# Side-chain replacements in a minibinder against FliS

A tryptophan, the only one in the chain, lies near the C-terminus of the flagellar export chaperone FliS from Vagococcus. It belongs to a largely helical site that mixes aromatic and aliphatic side chains with glutamines and acidic residues.

The target sequence is: MGYQKGVNAYKNSQILTASPKKIIDLLLEGAVKQIKLAQLALDQDNFEAVNIHLIKAQDIILELKLSVDTTVEGDIPNQLIEMYEFMFSRLVTANMEKDLELMELVIQMLEEFRETWQQL

The starting design, a helical minibinder of 90 residues, is: MSKAEQVIEFVRRFEEAAKSIDYSDPEEVFRRLERKRREFVRLLKEAVEEAEAEGDEAALEAVVRFALKFFYLLLQAESEALRRRKENNQ

Folding the sequences together gives this model.
Amino acid sequence: MGYQKGVNAYKNSQILTASPKKIIDLLLEGAVKQIKLAQLALDQDNFEAVNIHLIKAQDIILELKLSVDTTVEGDIPNQLIEMYEFMFSRLVTANMEKDLELMELVIQMLEEFRETWQQL
Amino acid sequence: MSKAEQVIEFVRRFEEAAKSIDYSDPEEVFRRLERKRREFVRLLKEAVEEAEAEGDEAALEAVVRFALKFFYLLLQAESEALRRRKENNQ
């Protein structure tokens, strides 16, 4: 699944005019939003909604991982892939354990990465 | 020493220190990691500003690369500290 095609599957038509950098930024924002919705759902004891939102966040993280250009030399591509894989695994654990603090940690990871990404 | 070189050195020292983190007191680990995060963010902002002002694309790329490495190491350590805190509360 290509980067542009994957974004269209998850986002509305305004993304069609965004640059690749802006598309990645919107995906990062979307992942954070889904995890926050899972936290709200957990506060309401709505475990089905927790699962739905965390799976959506996991799907977004997989799209981000697949968007990494592995033809770029150096450590950055592998570091990005490892970071996304770590985030994915933490969300799986957070869902299994209904762990609000682990969800918050992944949100913080995504937001700090998003800030770093914006400076590129 | 340029700000970019200071970023690189900061991350190298942190990577080495991270190998010997004592997780027996997770709250102290969180406090120390938060101090390191604040120090690094200040240095990162200065290094990005310097590299951009000088038009030094190689410095900017290095700063970003090492920032990604720092945040990955930081988050790994925070995740382990959280795991240990939860075990201590069980």

All structures and binding changes here are computed rather than measured. Each trial makes its replacements in the running best binder, which at first is the starting design.

Trial 1. Lys69 to Tyr, in helix 3, leaves the binder's predicted hold on the target about as it was. The starting design has no reliable pose, so there are no lysine contacts to compare. The tyrosine rests against target Gln79, but that brings no clear advantage, and Lys69 stays.

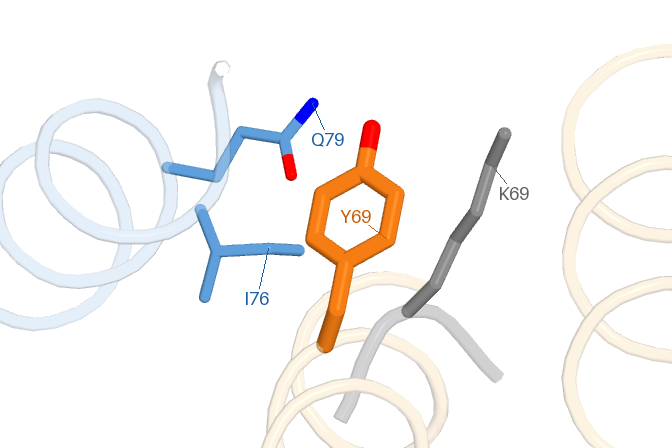
Lys69 to Tyr, with the old side chain in gray, the new one in orange, and target Ile76 and Gln79 in blue. Dashes in these pictures mark polar contacts in a single prediction; the text counts only contacts that most of the models share.

Trial 2. With Lys69 to Arg introduced, predicted affinity holds steady. Arginine preserves the positive charge but only grazes target Gln79 and Glu82, forming no salt bridge. It is not kept.

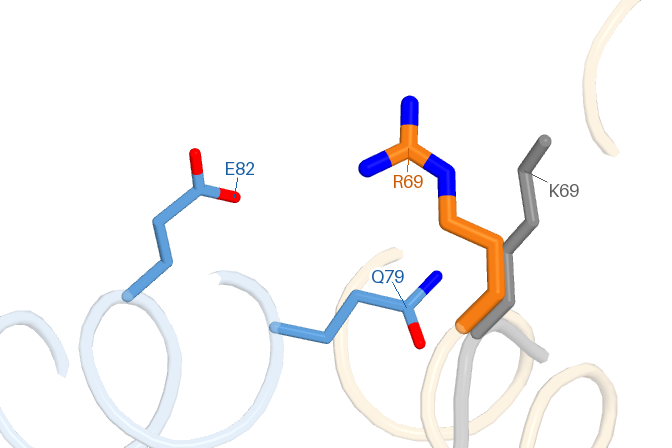
Lys69 to Arg, with target Gln79 and Glu82.

Trial 3. For the Ser79 to Gln variant, in helix 3, computed binding strength shrinks. Glutamine needs more room than serine, but neither design docks convincingly, so crowding is only a guess. Ser79 stays.

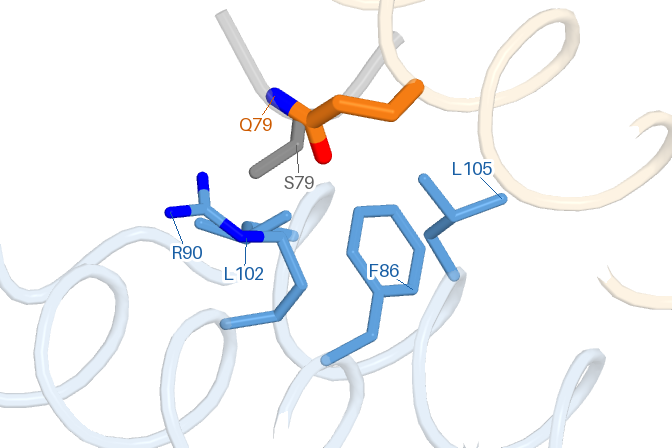
Ser79 to Gln, with target Phe86, Arg90, Leu102 and Leu105.

Trial 4. Lys86 to His, near the end of helix 3, is a predicted setback. Histidine is shorter and mostly uncharged, though without a settled pose for either design the loss cannot be traced to a contact.

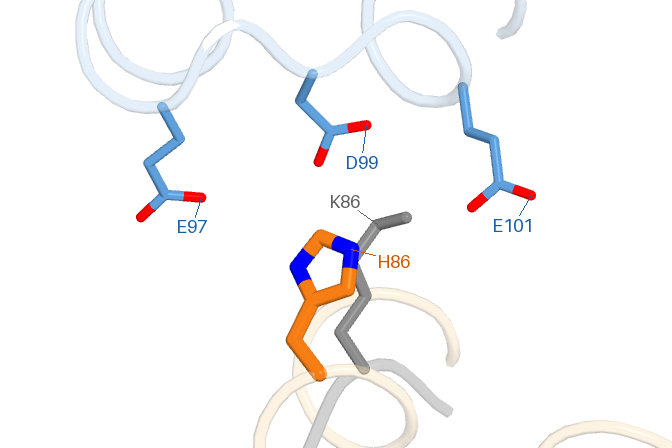
Lys86 to His, with target Glu97, Asp99 and Glu101.

Trial 5. Following Arg65 to Gln, in helix 3, the binder is expected to bind about as tightly as the running best. The docking remains uncertain, and simply removing this positive charge appears to achieve little.

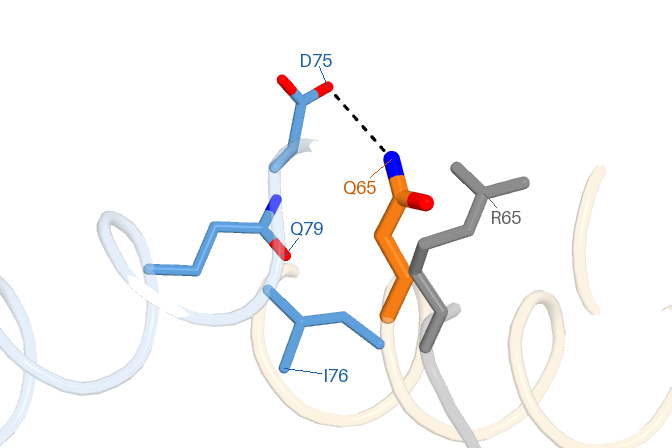
Arg65 to Gln, with target Asp75, Ile76 and Gln79.

Trial 6. Arg65 to Ser leaves the modelled hold essentially unchanged. The pose is still unresolved with a small polar residue here, which suggests that arginine's bulk alone is not the obstacle.

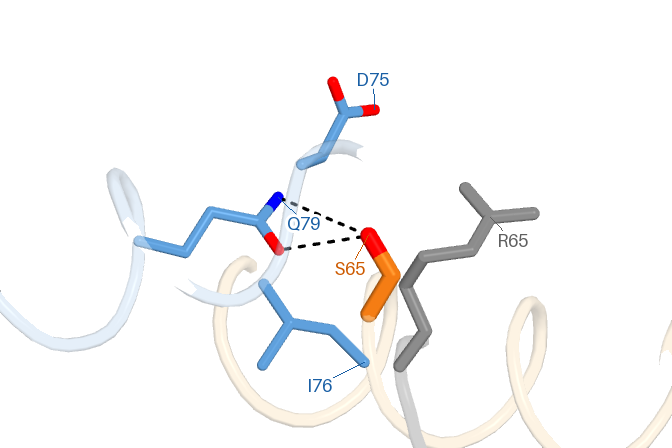
Arg65 to Ser, with target Asp75, Ile76 and Gln79.

Trial 7. With Lys45 to Ile in helix 2 and Lys86 to Asn in helix 3, predicted affinity falls. Two positive charges go at once, and no dependable contacts show which replacement is responsible. Neither is kept.

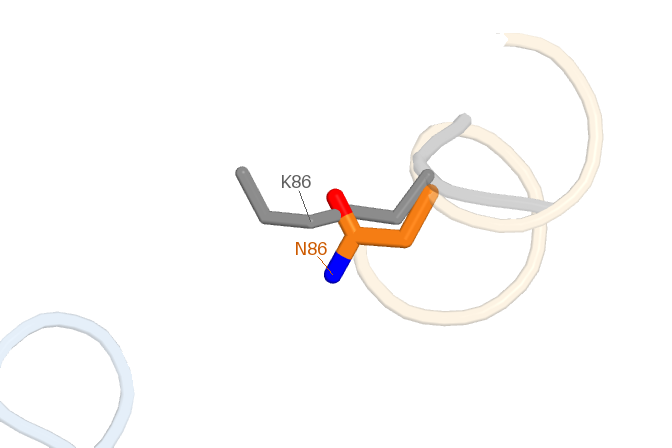
Lys86 to Asn, with the old binder overlaid on the new pose and no target residue near enough to draw.

Trial 8. For the Lys69 to Ile variant, computed binding weakens, and the binder finds no definite placement. Since tyrosine and arginine are tolerated here, the position may prefer a long side chain with a polar tip to a beta-branched hydrocarbon.

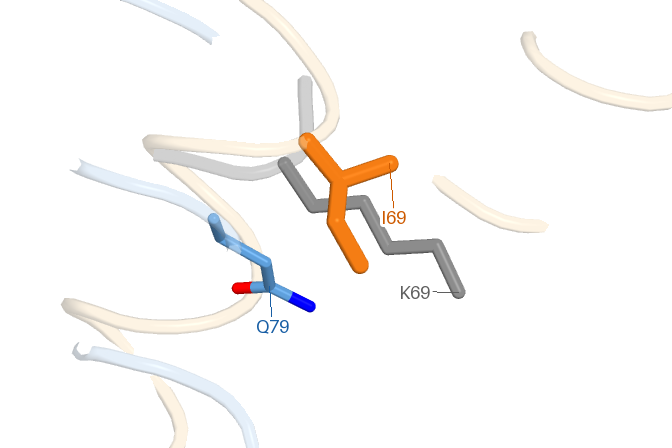
Lys69 to Ile, with target Gln79.

Trial 9. Lys86 to Arg amounts to a setback in predicted binding. The charge is conserved, so charge alone seems not to explain the preference for lysine, and the poses are too uncertain to say more.

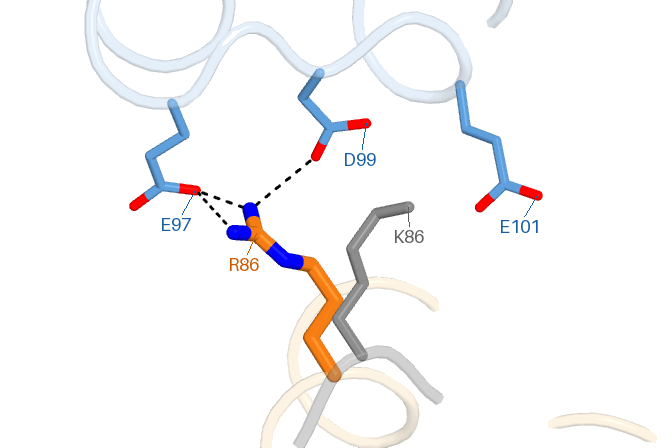
Lys86 to Arg, with target Glu97, Asp99 and Glu101.

Trial 10. Following Glu78 to Asp and Lys86 to Leu, both in helix 3, the binder is expected to bind less tightly. Aspartate is a poorer helix former than glutamate and leucine removes a charge, but no trustworthy pose separates these effects. The starting design remains the running best.

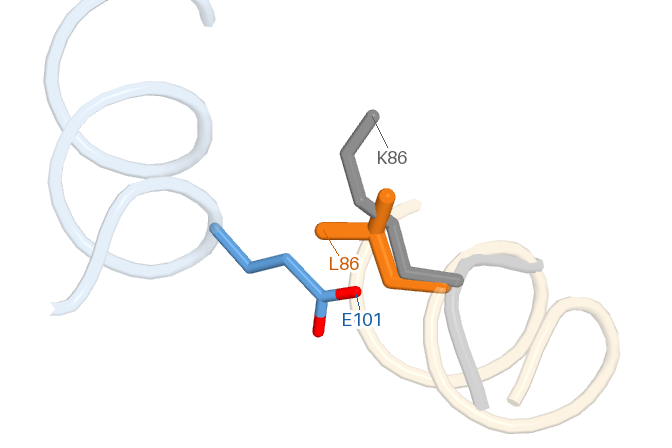
Lys86 to Leu, with target Glu101 and the old binder overlaid on the new pose.

Trial 11. Arg65 to Phe makes the predicted hold far tighter. The binder now takes up a defined pose, with the ring lying against target Ile76 and Gln79. Glutamine and serine also remove the charge, without benefit, so the gain probably comes from a broad nonpolar surface covering the isoleucine and the carbon portion of the glutamine. Phe65 is carried forward.

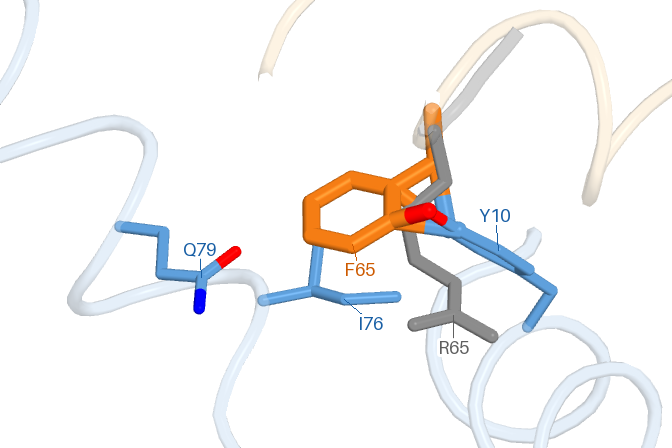
Arg65 to Phe, with target Tyr10, Ile76 and Gln79 and the old binder overlaid on the new pose.

Trial 12. With Leu68 to Phe introduced in helix 3, predicted affinity falls. Leucine sits against target Phe113 and Thr116, while phenylalanine keeps both and also reaches the target's tryptophan, Trp117. The added aromatic contact looks attractive and does not explain the loss; perhaps the larger ring fits awkwardly in this version of the interface. Leu68 stays.

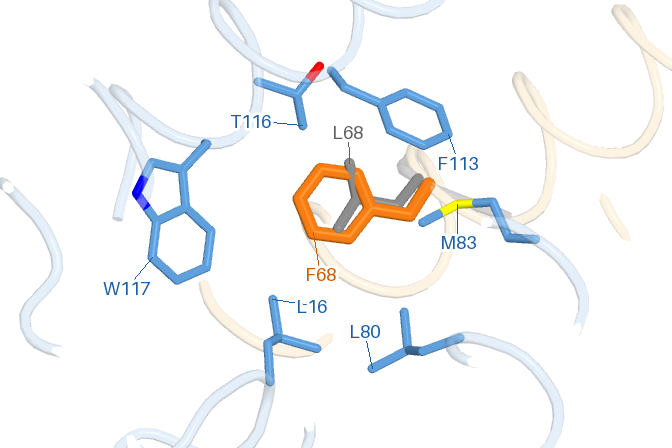
Leu68 to Phe, with target residues including Met83, Phe113, Thr116 and Trp117.

Trial 13. For the Glu52 to Lys variant, in helix 2, computed binding strength grows greatly. Glutamate only brushes target Gln119, whereas lysine lies along it and hydrogen bonds to both its side chain and its backbone. That target helix also carries Glu112 and Glu115, so the benefit could come from the new bonds or from taking a negative charge away from an acidic surface. Lys52 joins Phe65 in the running best.

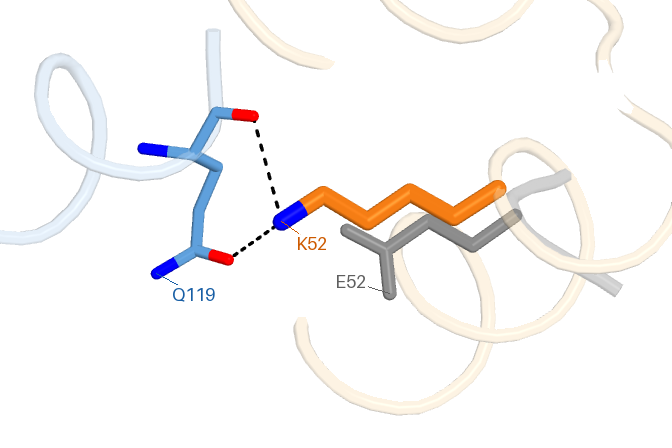
Glu52 to Lys, with target Gln119.

Trial 14. Arg37 to Phe in helix 2, together with Phe71 to Ile in helix 3, is predicted to be neutral. Position 37 trades a salt bridge with target Glu112 and contact with Gln108 for packing against Glu112 and Glu115. Position 71 leaves target Met109 and Glu112 for Thr116. As the pose shifts, binder Arg38 forms a salt bridge with target Glu115, and binder Val41 meets target Glu115 and Gln119. Meanwhile binder Lys52 loses a hydrogen bond to target Gln119, and binder Val64 and Leu68 part from target Thr116 and Phe113, respectively. Gains and losses apparently cancel, and neither replacement is kept.

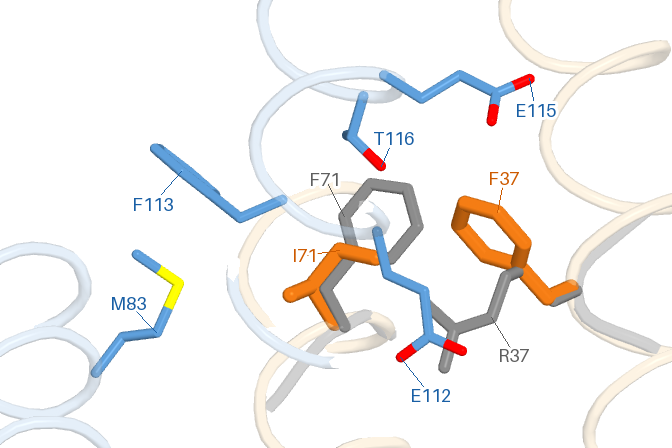
Phe71 to Ile and Arg37 to Phe, with target Met83, Glu112, Phe113, Glu115 and Thr116 and the old binder overlaid on the new pose.

Trial 15. Following Tyr72 to Phe, in helix 3, the binder is expected to bind about as tightly as the running best. Either ring rests on target Glu82, Met83 and Phe86, which suggests that the hydroxyl adds little. Tyr72 stays.

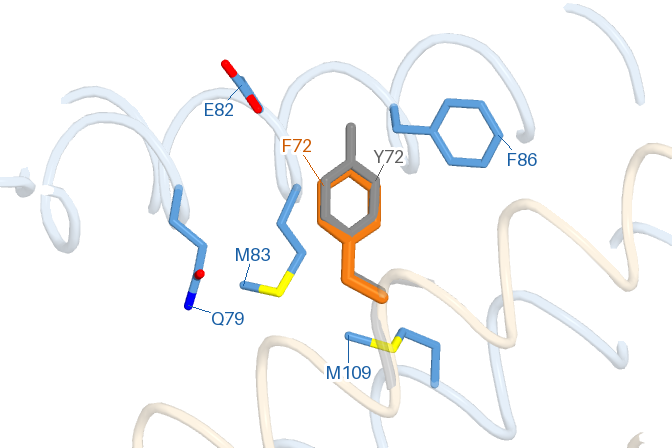
Tyr72 to Phe, with target residues including Glu82, Met83 and Phe86.

Trial 16. Leu68 to Phe with Leu75 to Ala, both in helix 3, leaves the predicted hold tighter. Position 68 keeps target Phe113 and exchanges Thr116 for Met83 and Trp117, while the alanine retains leucine's target neighbours, Phe86, Leu105 and Met109. Binder Glu61 gains contact with target Ile15, and binder Val64 and Phe65 with target Leu16. Binder Arg37, Phe71 and Glu78 lose their packing against target Gln108, Met109 and Leu105, respectively. Since Phe68 alone is unfavorable in trial 12, trimming a side chain two turns away may let the helix settle and accommodate the ring. However, Ala75 is not tested alone and Lys52 is now present, so the credit cannot be assigned. Both replacements are carried forward.

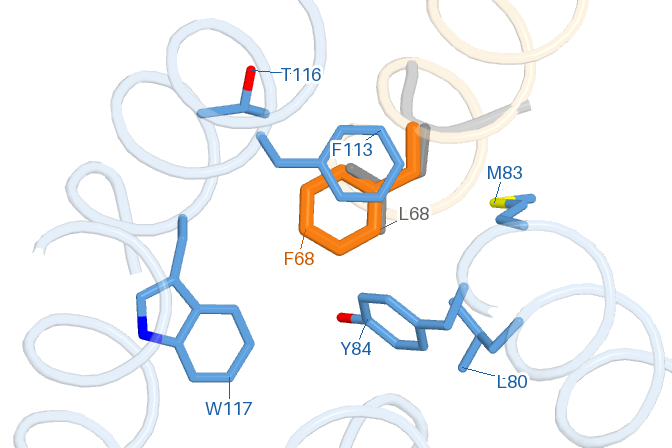
Leu68 to Phe, with target Leu80, Met83, Tyr84, Phe113, Thr116 and Trp117.

Trial 17. With Lys86 to Ser introduced, predicted affinity holds steady. Lysine forms salt bridges with Glu97 and Asp99 in a target loop, while serine makes no lasting contact. Those bridges seem dispensable here, perhaps because they are exposed to water, and they leave this position's sensitivity in the starting design unexplained. Lys86 stays.

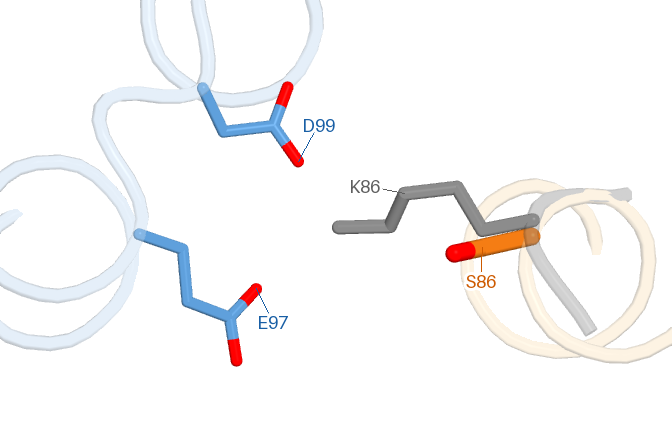
Lys86 to Ser, with target Glu97 and Asp99.

Trial 18. For the Lys52 to Thr variant, computed binding strength persists. Threonine gives up the hydrogen bonds and packing with target Gln119, while binder Phe71 gains contact with target Phe113. That contact may compensate, or the gain in trial 13 may owe more to removing glutamate than to adding lysine. Lys52 stays.

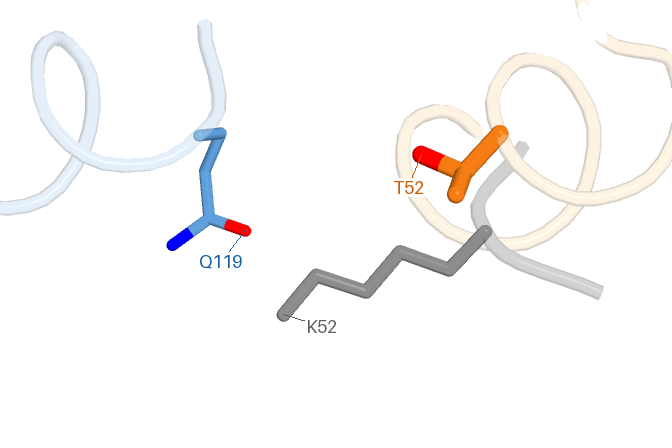
Lys52 to Thr, with target Gln119.

The best design overall comes from trial 16. It carries Lys52, Phe65, Phe68 and Ala75, and is predicted to bind far better than the start.

Its sequence is: MSKAEQVIEFVRRFEEAAKSIDYSDPEEVFRRLERKRREFVRLLKEAVEEAKAEGDEAALEAVVFFAFKFFYLLAQAESEALRRRKENNQ

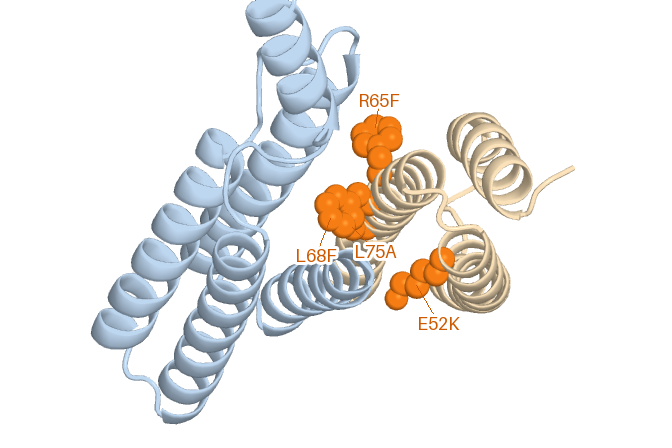
The whole final complex, with the target in pale blue, the binder in pale orange and the side chains that differ from the start as orange spheres.

Against FliS, the predictions favor a largely nonpolar face on binder helix 3. The clearest preference is for phenylalanine over the polar residues tried at binder position 65, where it covers target Leu16, Ile76, Gln79, Leu80 and Met83. A second ring at binder position 68, against target Met83, Phe113 and Trp117, is favored in company with a small residue at 75. Binder position 72 accepts either tyrosine or phenylalanine.

Around that core, the predictions favor lysine or threonine over glutamate at binder position 52. They also support keeping binder Lys69 and Ser79, which hydrogen bond to target Gln79 and Arg90, respectively. Lysine suits binder position 86, although serine serves about as well in the final interface. The binder choices they disfavor are glutamate at 52, phenylalanine at 68 as a lone replacement and, at least in the starting design, isoleucine at 69, glutamine at 79 and histidine or arginine at 86.